# Designing a minibinder against a Bacteroidota PIN domain-containing protein

The binder covers a patch of loops, strands and helices on its target, a PIN domain-containing protein from Bacteroidota. This surface mixes hydrophobic side chains with acidic residues and asparagines.

Target sequence: MYLEYFQSKVTQSKFKKKCAMSGIDFLADTNFLIFTSQKNPIVEPFLDYNIGISFISEMELLGVFSISKNQKNSMQSIINECFVIEMSAEIKKKAIQIKQKHKLKLPDSIIAATAILYNLPFITSHTDFKNIKDLNLIFIEQ

Starting binder, a helical chain of 70 residues: SDAELRERLTEQIRGLIRENTRLNHELDRLKEEGAPPEAIERARDAAQATLERILELLDRAAAVIRRMSQ

Structure prediction before any mutation:
């Protein structure tokens, strides 16, 4: 019952995301989902909100070498509670501009571009984002 | 009650998120239109102020949540 409730809610949320961007409250980086899987209390204030992530973060979390089936399923359940924002031509164009202006690695440039284009507050513990003035940063520290 | 306080904080924070998003959208338009630098900076400062308020309320929400789990 509880798992069925979550999976039903996530399926409807993904359809809603494709129809309306205004449903996302925060964009979060990959580490936020790792903290969530660890039940780190730092994420607890955010669990009442609609969390978006870049497809980059989905790839990083599921693409872990030697990930066990149980760990993959657990992480997939957490990702399914998020709104995954896919690559677009606009995100690509903005990420190129960011990478030209800031010495940010390509994955981080795509994530930053996503936050800027969607005008979302961005939750991260990664200090490299602090140098990007147009990025609305919510910095979290352990 | 702490449950009611948590709910009110969530509502306040969500309202500030919407305002922050609106202000950043306005900032984007001002830059695109070539507005004077002082107008751009005021818009940036307003957006930053809402972000700082969100952070303050998130800290309060974290304290309430910790209290509720004891």
């Amino acid at each position: 019952m509880y798992l069925e409730y979550f999976q039903s809610k996530v399926t409807q949320s993904k359809f809603k995301k494709k129809c309306a961007m205004s449903g996302i409250d925060f964009l979060a980086d990959t580490n936020f989902l790792i903290f969530t899987s660890q039940k780190n209390p730092i994420v607890e204030p955010f669990l009442d909100y609609n969390i978006g992530i870049s497809f980059i973060s989905e790839m990083e979390l599921l693409g872990v070498f030697s990930i066990s089936k149980n760990q993959k399923n657990s992480m997939q359940s957490i990702i399914n509670e998020c709104f995954v924002i896919e690559m677009s031509a606009e995100i690509k164009k903005k990420a190129i501009q960011i990478k030209q202006k800031h010495k940010l690695k390509l994955p981080d440039s795509i994530i930053a571009a996503t936050a800027i284009l969607y005008n979302l507050p961005f939750i991260t513990s990664h200090t490299d984002f602090k140098n990007i003035k147009d990025l609305n940063l919510i910095f979290i520290e352990q | 009650s702490d449950a009611e306080l948590r709910e009110r904080l969530t509502e306040q924070i969500r309202g500030l998120i919407r305002e922050n998003t609106r202000l950043n959208h306005e900032l984007d338009r001002l830059k695109e239109e070539g507005a004077p630098p002082e107008a751009i900076e005021r818009a940036r400062d307003a957006a930053q102020a809402t972000l700082e308020r969100i952070l303050e309320l998130l800290d309060r929400a974290a304290a309430v949540i910790r209290r509720m789990s004891q």

At the start, the binder's first helix lies against target Asp48 and Tyr49. Its second runs past target Asp25, Phe26, Pro121, Asn119 and Asn136, and its third covers target Glu44 to Phe46 and Asn136 to Ile138. However believable they seem, all structures and binding effects here are computed, not measured.

1. Binder Arg14, in the loop after the first helix, forms a salt bridge with target Asp25, hydrogen-bonds to the Asp48 backbone and rests against Tyr49. What does Arg14Glu do? It is predicted to destabilize the complex severely, and no reliable binding pose emerges. The mutation probably both removes the arginine's bonds and brings a repelling charge near two target aspartates. The starting design remains the running best.

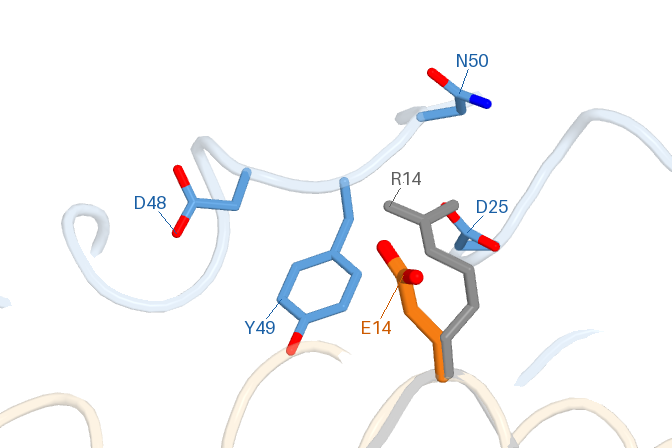
Arg14Glu overlaid on the earlier pose near target Asp25, Asp48 and Tyr49, with the old side chain gray, the new one orange and target residues blue. The close-ups each come from a single predicted structure, whose polar contacts are dashed; only those that persist from model to model count as bonds in the text.

2. In the second helix, binder His25 only grazes target Asn119. How does His25Asp fare? Predicted affinity rises, and the mutation is carried forward. The aspartate forms a hydrogen bond with Asn119, suggesting that a short acceptor suits this amide better than the histidine ring does.

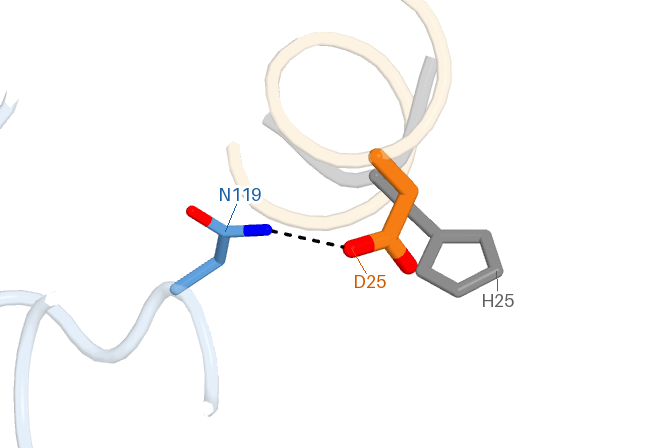
His25Asp beside target Asn119.

3. Next door, binder Asn24 leans on target Asn119 and hydrogen-bonds to Asn136. What follows from Asn24Arg? The variant outperforms the running best in silico and replaces it. Arg24 lies against target Asn119, Asp134 and Asn136 and bonds to the Asp134 backbone, so its longer reach likely helps. Binder Asn20 picks up a hydrogen bond to target Asn136, while binder Arg14 loses its packing against target Tyr49.

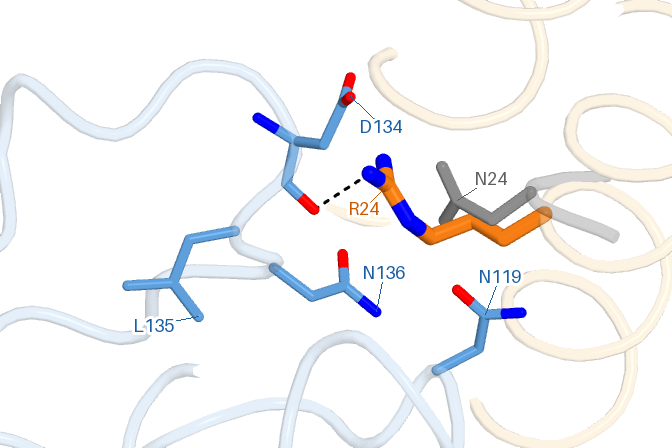
Asn24Arg with target Asn119, Asp134 and Asn136.

4. Binder Asn20, also in the second helix, now holds that bond to target Asn136. What if Asn20Gln lengthens it by one carbon? The variant is expected to be a much weaker binder and is dropped. Gln20 still bonds to Asn136, so the contacts do not explain the loss.

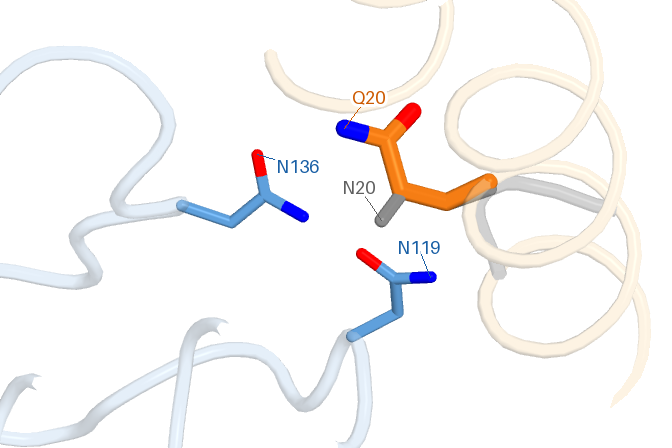
Asn20Gln near target Asn119 and Asn136.

5. How does Asn20His, which offers target Asn136 a ring in place of the binder's amide, compare with the running best? Predicted affinity falls sharply, and the binder cannot be placed with confidence. The site may need asparagine's particular size and geometry, and Asn20 stays.

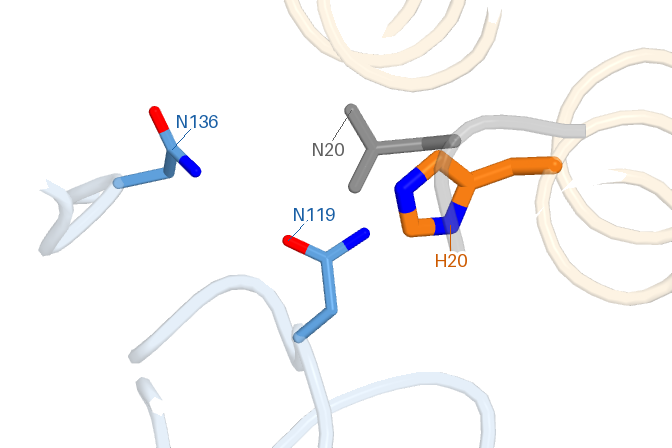
Asn20His near target Asn119 and Asn136.

6. Binder Arg14 still pairs with target Asp25 and bonds to the Asp48 backbone. What is the effect of Arg14Ala? It is predicted to be very damaging and is discarded. Alanine merely brushes target Tyr49. Despite new contacts to that tyrosine from binder Thr10 and Ile17, Ile17 leaves target Pro121 and binder Thr21 loses its bond to the target Asn119 backbone. Removing the arginine's polar contacts seems costly here even without charge reversal.

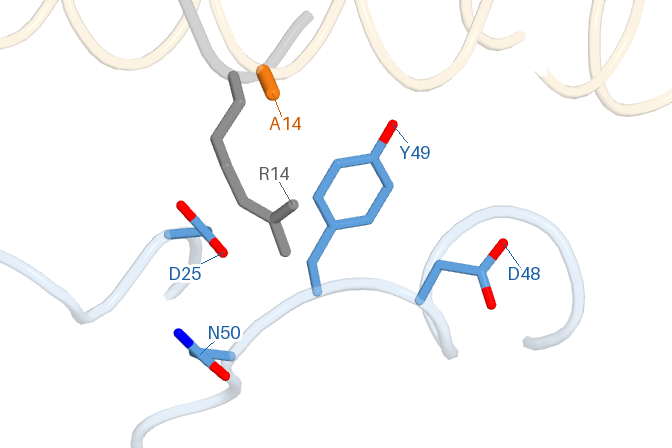
Arg14Ala with target Asp25, Asp48 and Tyr49.

7. Binder Asp25 hydrogen-bonds to target Asn119. What happens when Asp25Asn removes its charge? The mutation is predicted to be tolerated, with no clear gain or loss. Asparagine also bonds to Asn119, which suggests that the bond matters more than the charge. The running best keeps aspartate.

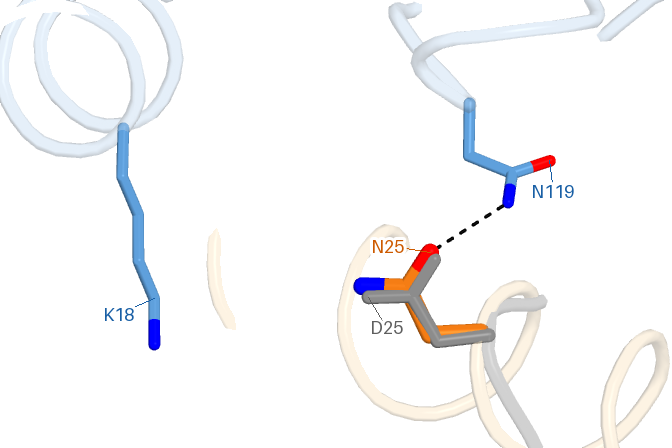
Binder Asp25Asn with target Lys18 and Asn119.

8. Early in the second helix, binder Ile17 sits against target Asp25, Phe26 and Pro121. What does Ile17Pro bring? It is predicted to stabilize the complex and joins the running best. Proline keeps the Asp25 and Phe26 contacts but not Pro121. Binder Thr10 gains contacts with target Asp48 and Tyr49, and binder Arg18 with target Gly23. Meanwhile binder Arg14 loses both its polar bonds, and binder Lys31 its salt bridge to target Asp134. Proline often fits near a helix's start, and its rigidity may favor this altered seating.

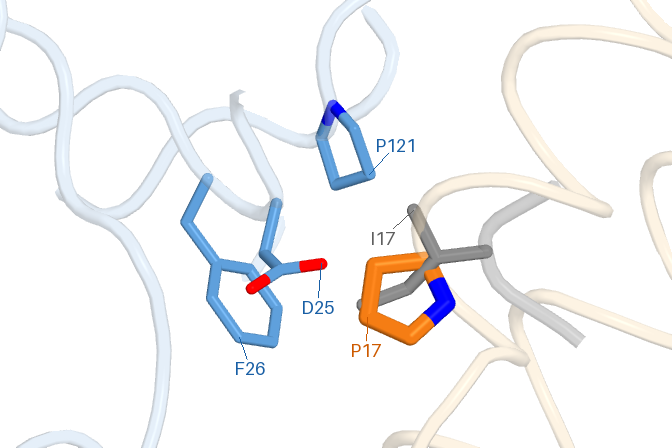
Ile17Pro with target Asp25, Phe26 and Pro121.

9. One turn along, binder Thr21 nestles against target Asn119 and hydrogen-bonds to its backbone. How does Thr21His perform? It underperforms badly in silico and is set aside. Histidine bonds to the target Tyr118 backbone instead, and binder Arg18 loses its contact with target Gly23 and its salt bridge to Asp25. The larger ring may disturb how the helix sits.

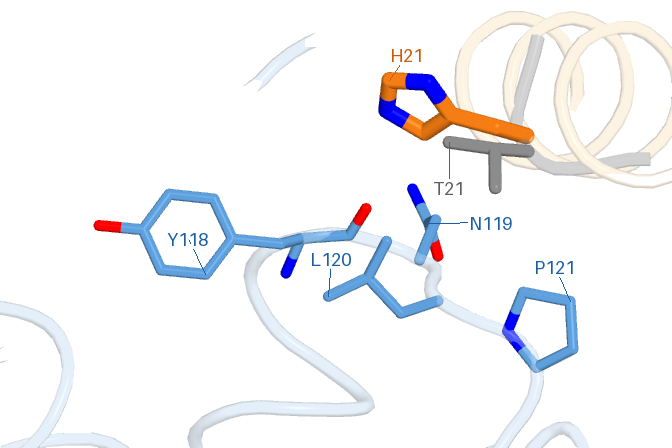
Thr21His beside target Tyr118, Asn119 and Pro121.

10. Late in the second helix, binder Lys31 now makes only glancing contact with target Asp134. Does Lys31Glu matter? Predicted affinity falls steeply, with no dependable pose, so lysine stays. Charges act at a distance, and glutamate probably turns attraction to Asp134 into repulsion.

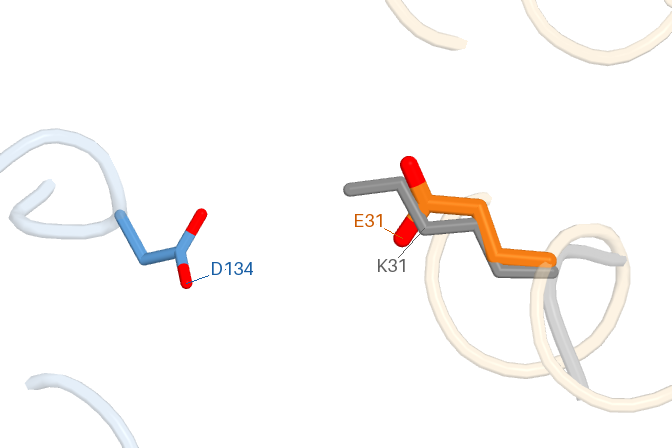
Lys31Glu overlaid on the earlier pose near target Asp134.

11. Asn20Lys puts a long, positive side chain where the binder hydrogen-bonds to target Asn136. What results? The mutation is predicted to destabilize the complex greatly and is not kept. No convincing pose is found. Like glutamine and histidine, lysine may be too large for this site.

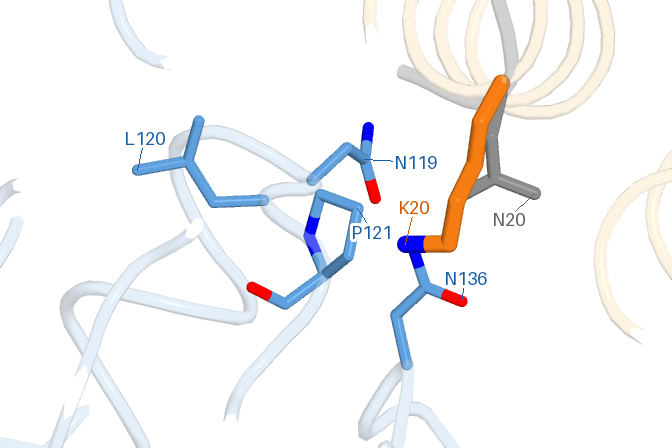
Asn20Lys overlaid on the earlier pose near target Asn119, Pro121 and Asn136.

12. What about Thr21Met, which trades the binder's hydroxyl at the target Asn119 backbone for a flexible, hydrophobic chain? This variant is expected to be a far weaker binder, and its placement is uncertain. Methionine cannot donate the hydrogen bond and, like histidine, may crowd the target loop. Thr21 is retained.

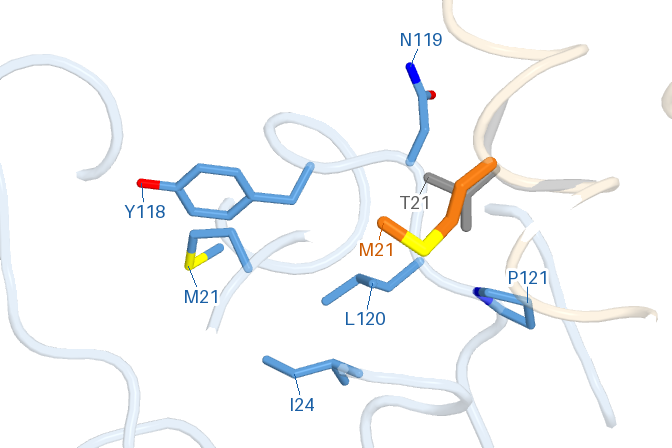
Thr21Met overlaid on the earlier pose near target Tyr118, Asn119 and Pro121.

13. In the third helix, binder Leu51 touches target Asn136 and Ile138. What comes of Leu51Phe? It is predicted to be advantageous and enters the running best. The ring also reaches target Leu137, and this broader packing is a likely reason. Binder Arg14 regains its bond to the target Asp48 backbone, and binder Arg24 moves its hydrogen bond from target Asp134 to Asn136. Binder Ile54 and Leu58 lose contact with target Phe26 and Pro45, respectively.

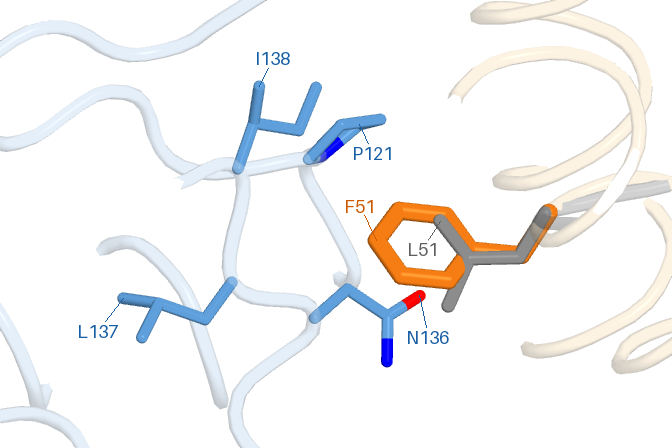
Leu51Phe near target Asn136, Leu137 and Ile138, with the old binder overlaid on the new pose.

14. Binder Pro17 rests on target Asp25 and Phe26. How does Pro17Lys turn out? It underperforms by a wide margin in silico and yields no trustworthy pose, so proline stays. Although an aspartate is nearby, a compact nonpolar shape appears to matter more here than a complementary charge.

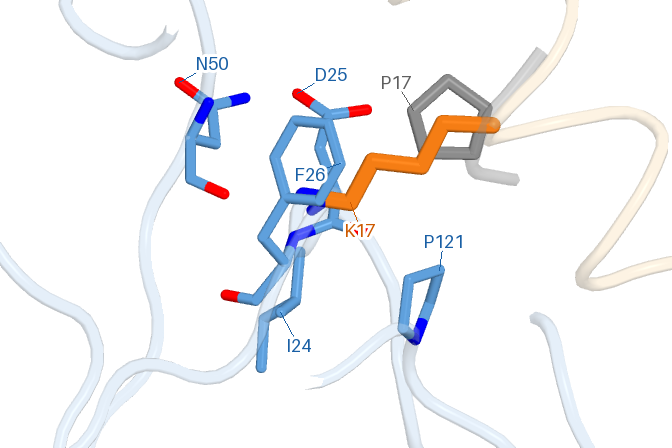
Pro17Lys overlaid on the earlier pose near target Asp25, Phe26 and Pro121.

15. Binder Glu33, toward the end of the second helix, has no lasting contact with the target. What does Glu33Gln change? Predicted affinity stays about level. Glutamine finds no stable partner either, which probably explains why. The running best is unchanged.

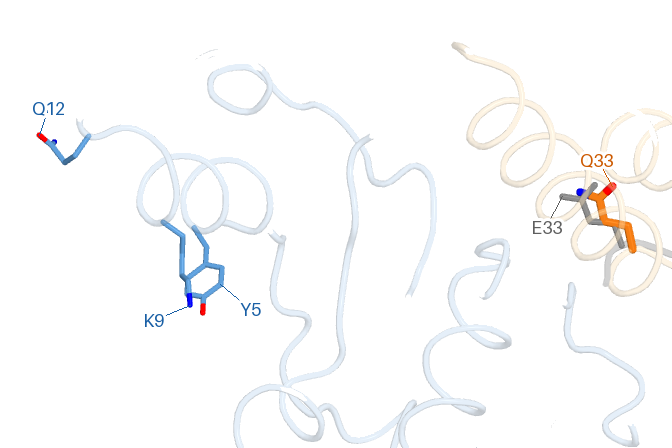
Glu33Gln with target Tyr5, Lys9 and Gln12.

16. Binder Glu26, in the same helix, also lacks a consistent target contact. What if Glu26Tyr installs an aromatic ring? The variant performs much like the running best in silico and is not adopted. Tyrosine makes no persistent contact, so its extra surface apparently goes unused.

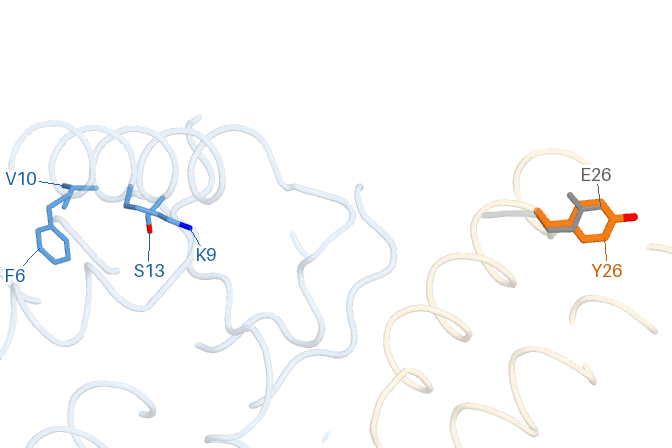
Glu26Tyr with target Phe6, Lys9 and Val10.

17. Pro17Gln places a neutral, polar side chain where the binder meets target Asp25 and Phe26. How does the complex respond? The mutation is predicted to be highly damaging and is rejected. The binder shifts, with glutamine touching target Asp25 and Pro121 but not Phe26. Binder Thr10 loses contacts with target Asp48 and Tyr49, and binder Thr21 its bond to target Asn119. As with lysine, a flexible polar chain seems to seat the helix poorly.

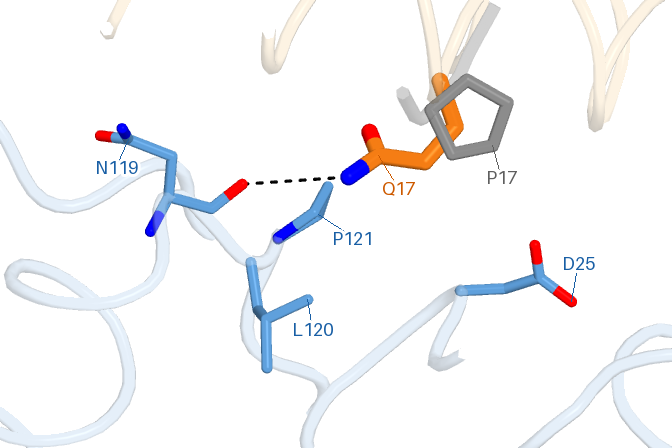
Pro17Gln near target Asp25, Asn119 and Pro121, with the old binder overlaid on the new pose.

The overall best design comes from trial 13 and carries His25Asp, Asn24Arg, Ile17Pro and Leu51Phe. Its interface is modelled with confidence, and it is expected to be a far stronger binder than the starting design.

Final sequence: SDAELRERLTEQIRGLPRENTRLRDELDRLKEEGAPPEAIERARDAAQATFERILELLDRAAAVIRRMSQ

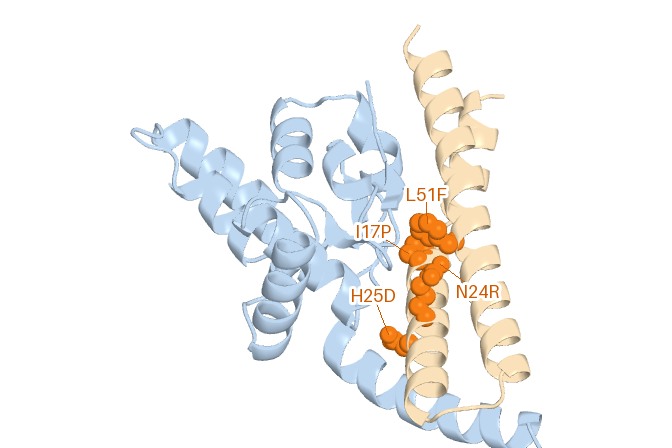
The whole final complex, with the target pale blue, the binder pale orange and side chains that differ from the start as orange spheres.

Against this target, the predictions favor nonpolar packing flanked by closely fitted polar contacts. Binder position 17 does best with proline against target Asp25 and Phe26, and position 51 with phenylalanine over target Asn136 to Ile138. Around target Asn119 and Asn136, they favor small polar binder residues at Asn20 and Thr21, a long arginine at 24, and a hydrogen-bonding aspartate or asparagine at 25. Binder Thr10, Ile13, Arg18, Leu55, Leu58 and Ile65 also line the modelled interface, though no trial tests them.

The predictions argue against larger side chains at binder positions 20 and 21 and long polar ones at 17. They favor keeping binder Arg14 and Lys31 near the target's aspartates and avoiding glutamate at either site. The mutations tried at binder positions 26 and 33, which make no stable target contact, leave predicted binding about the same.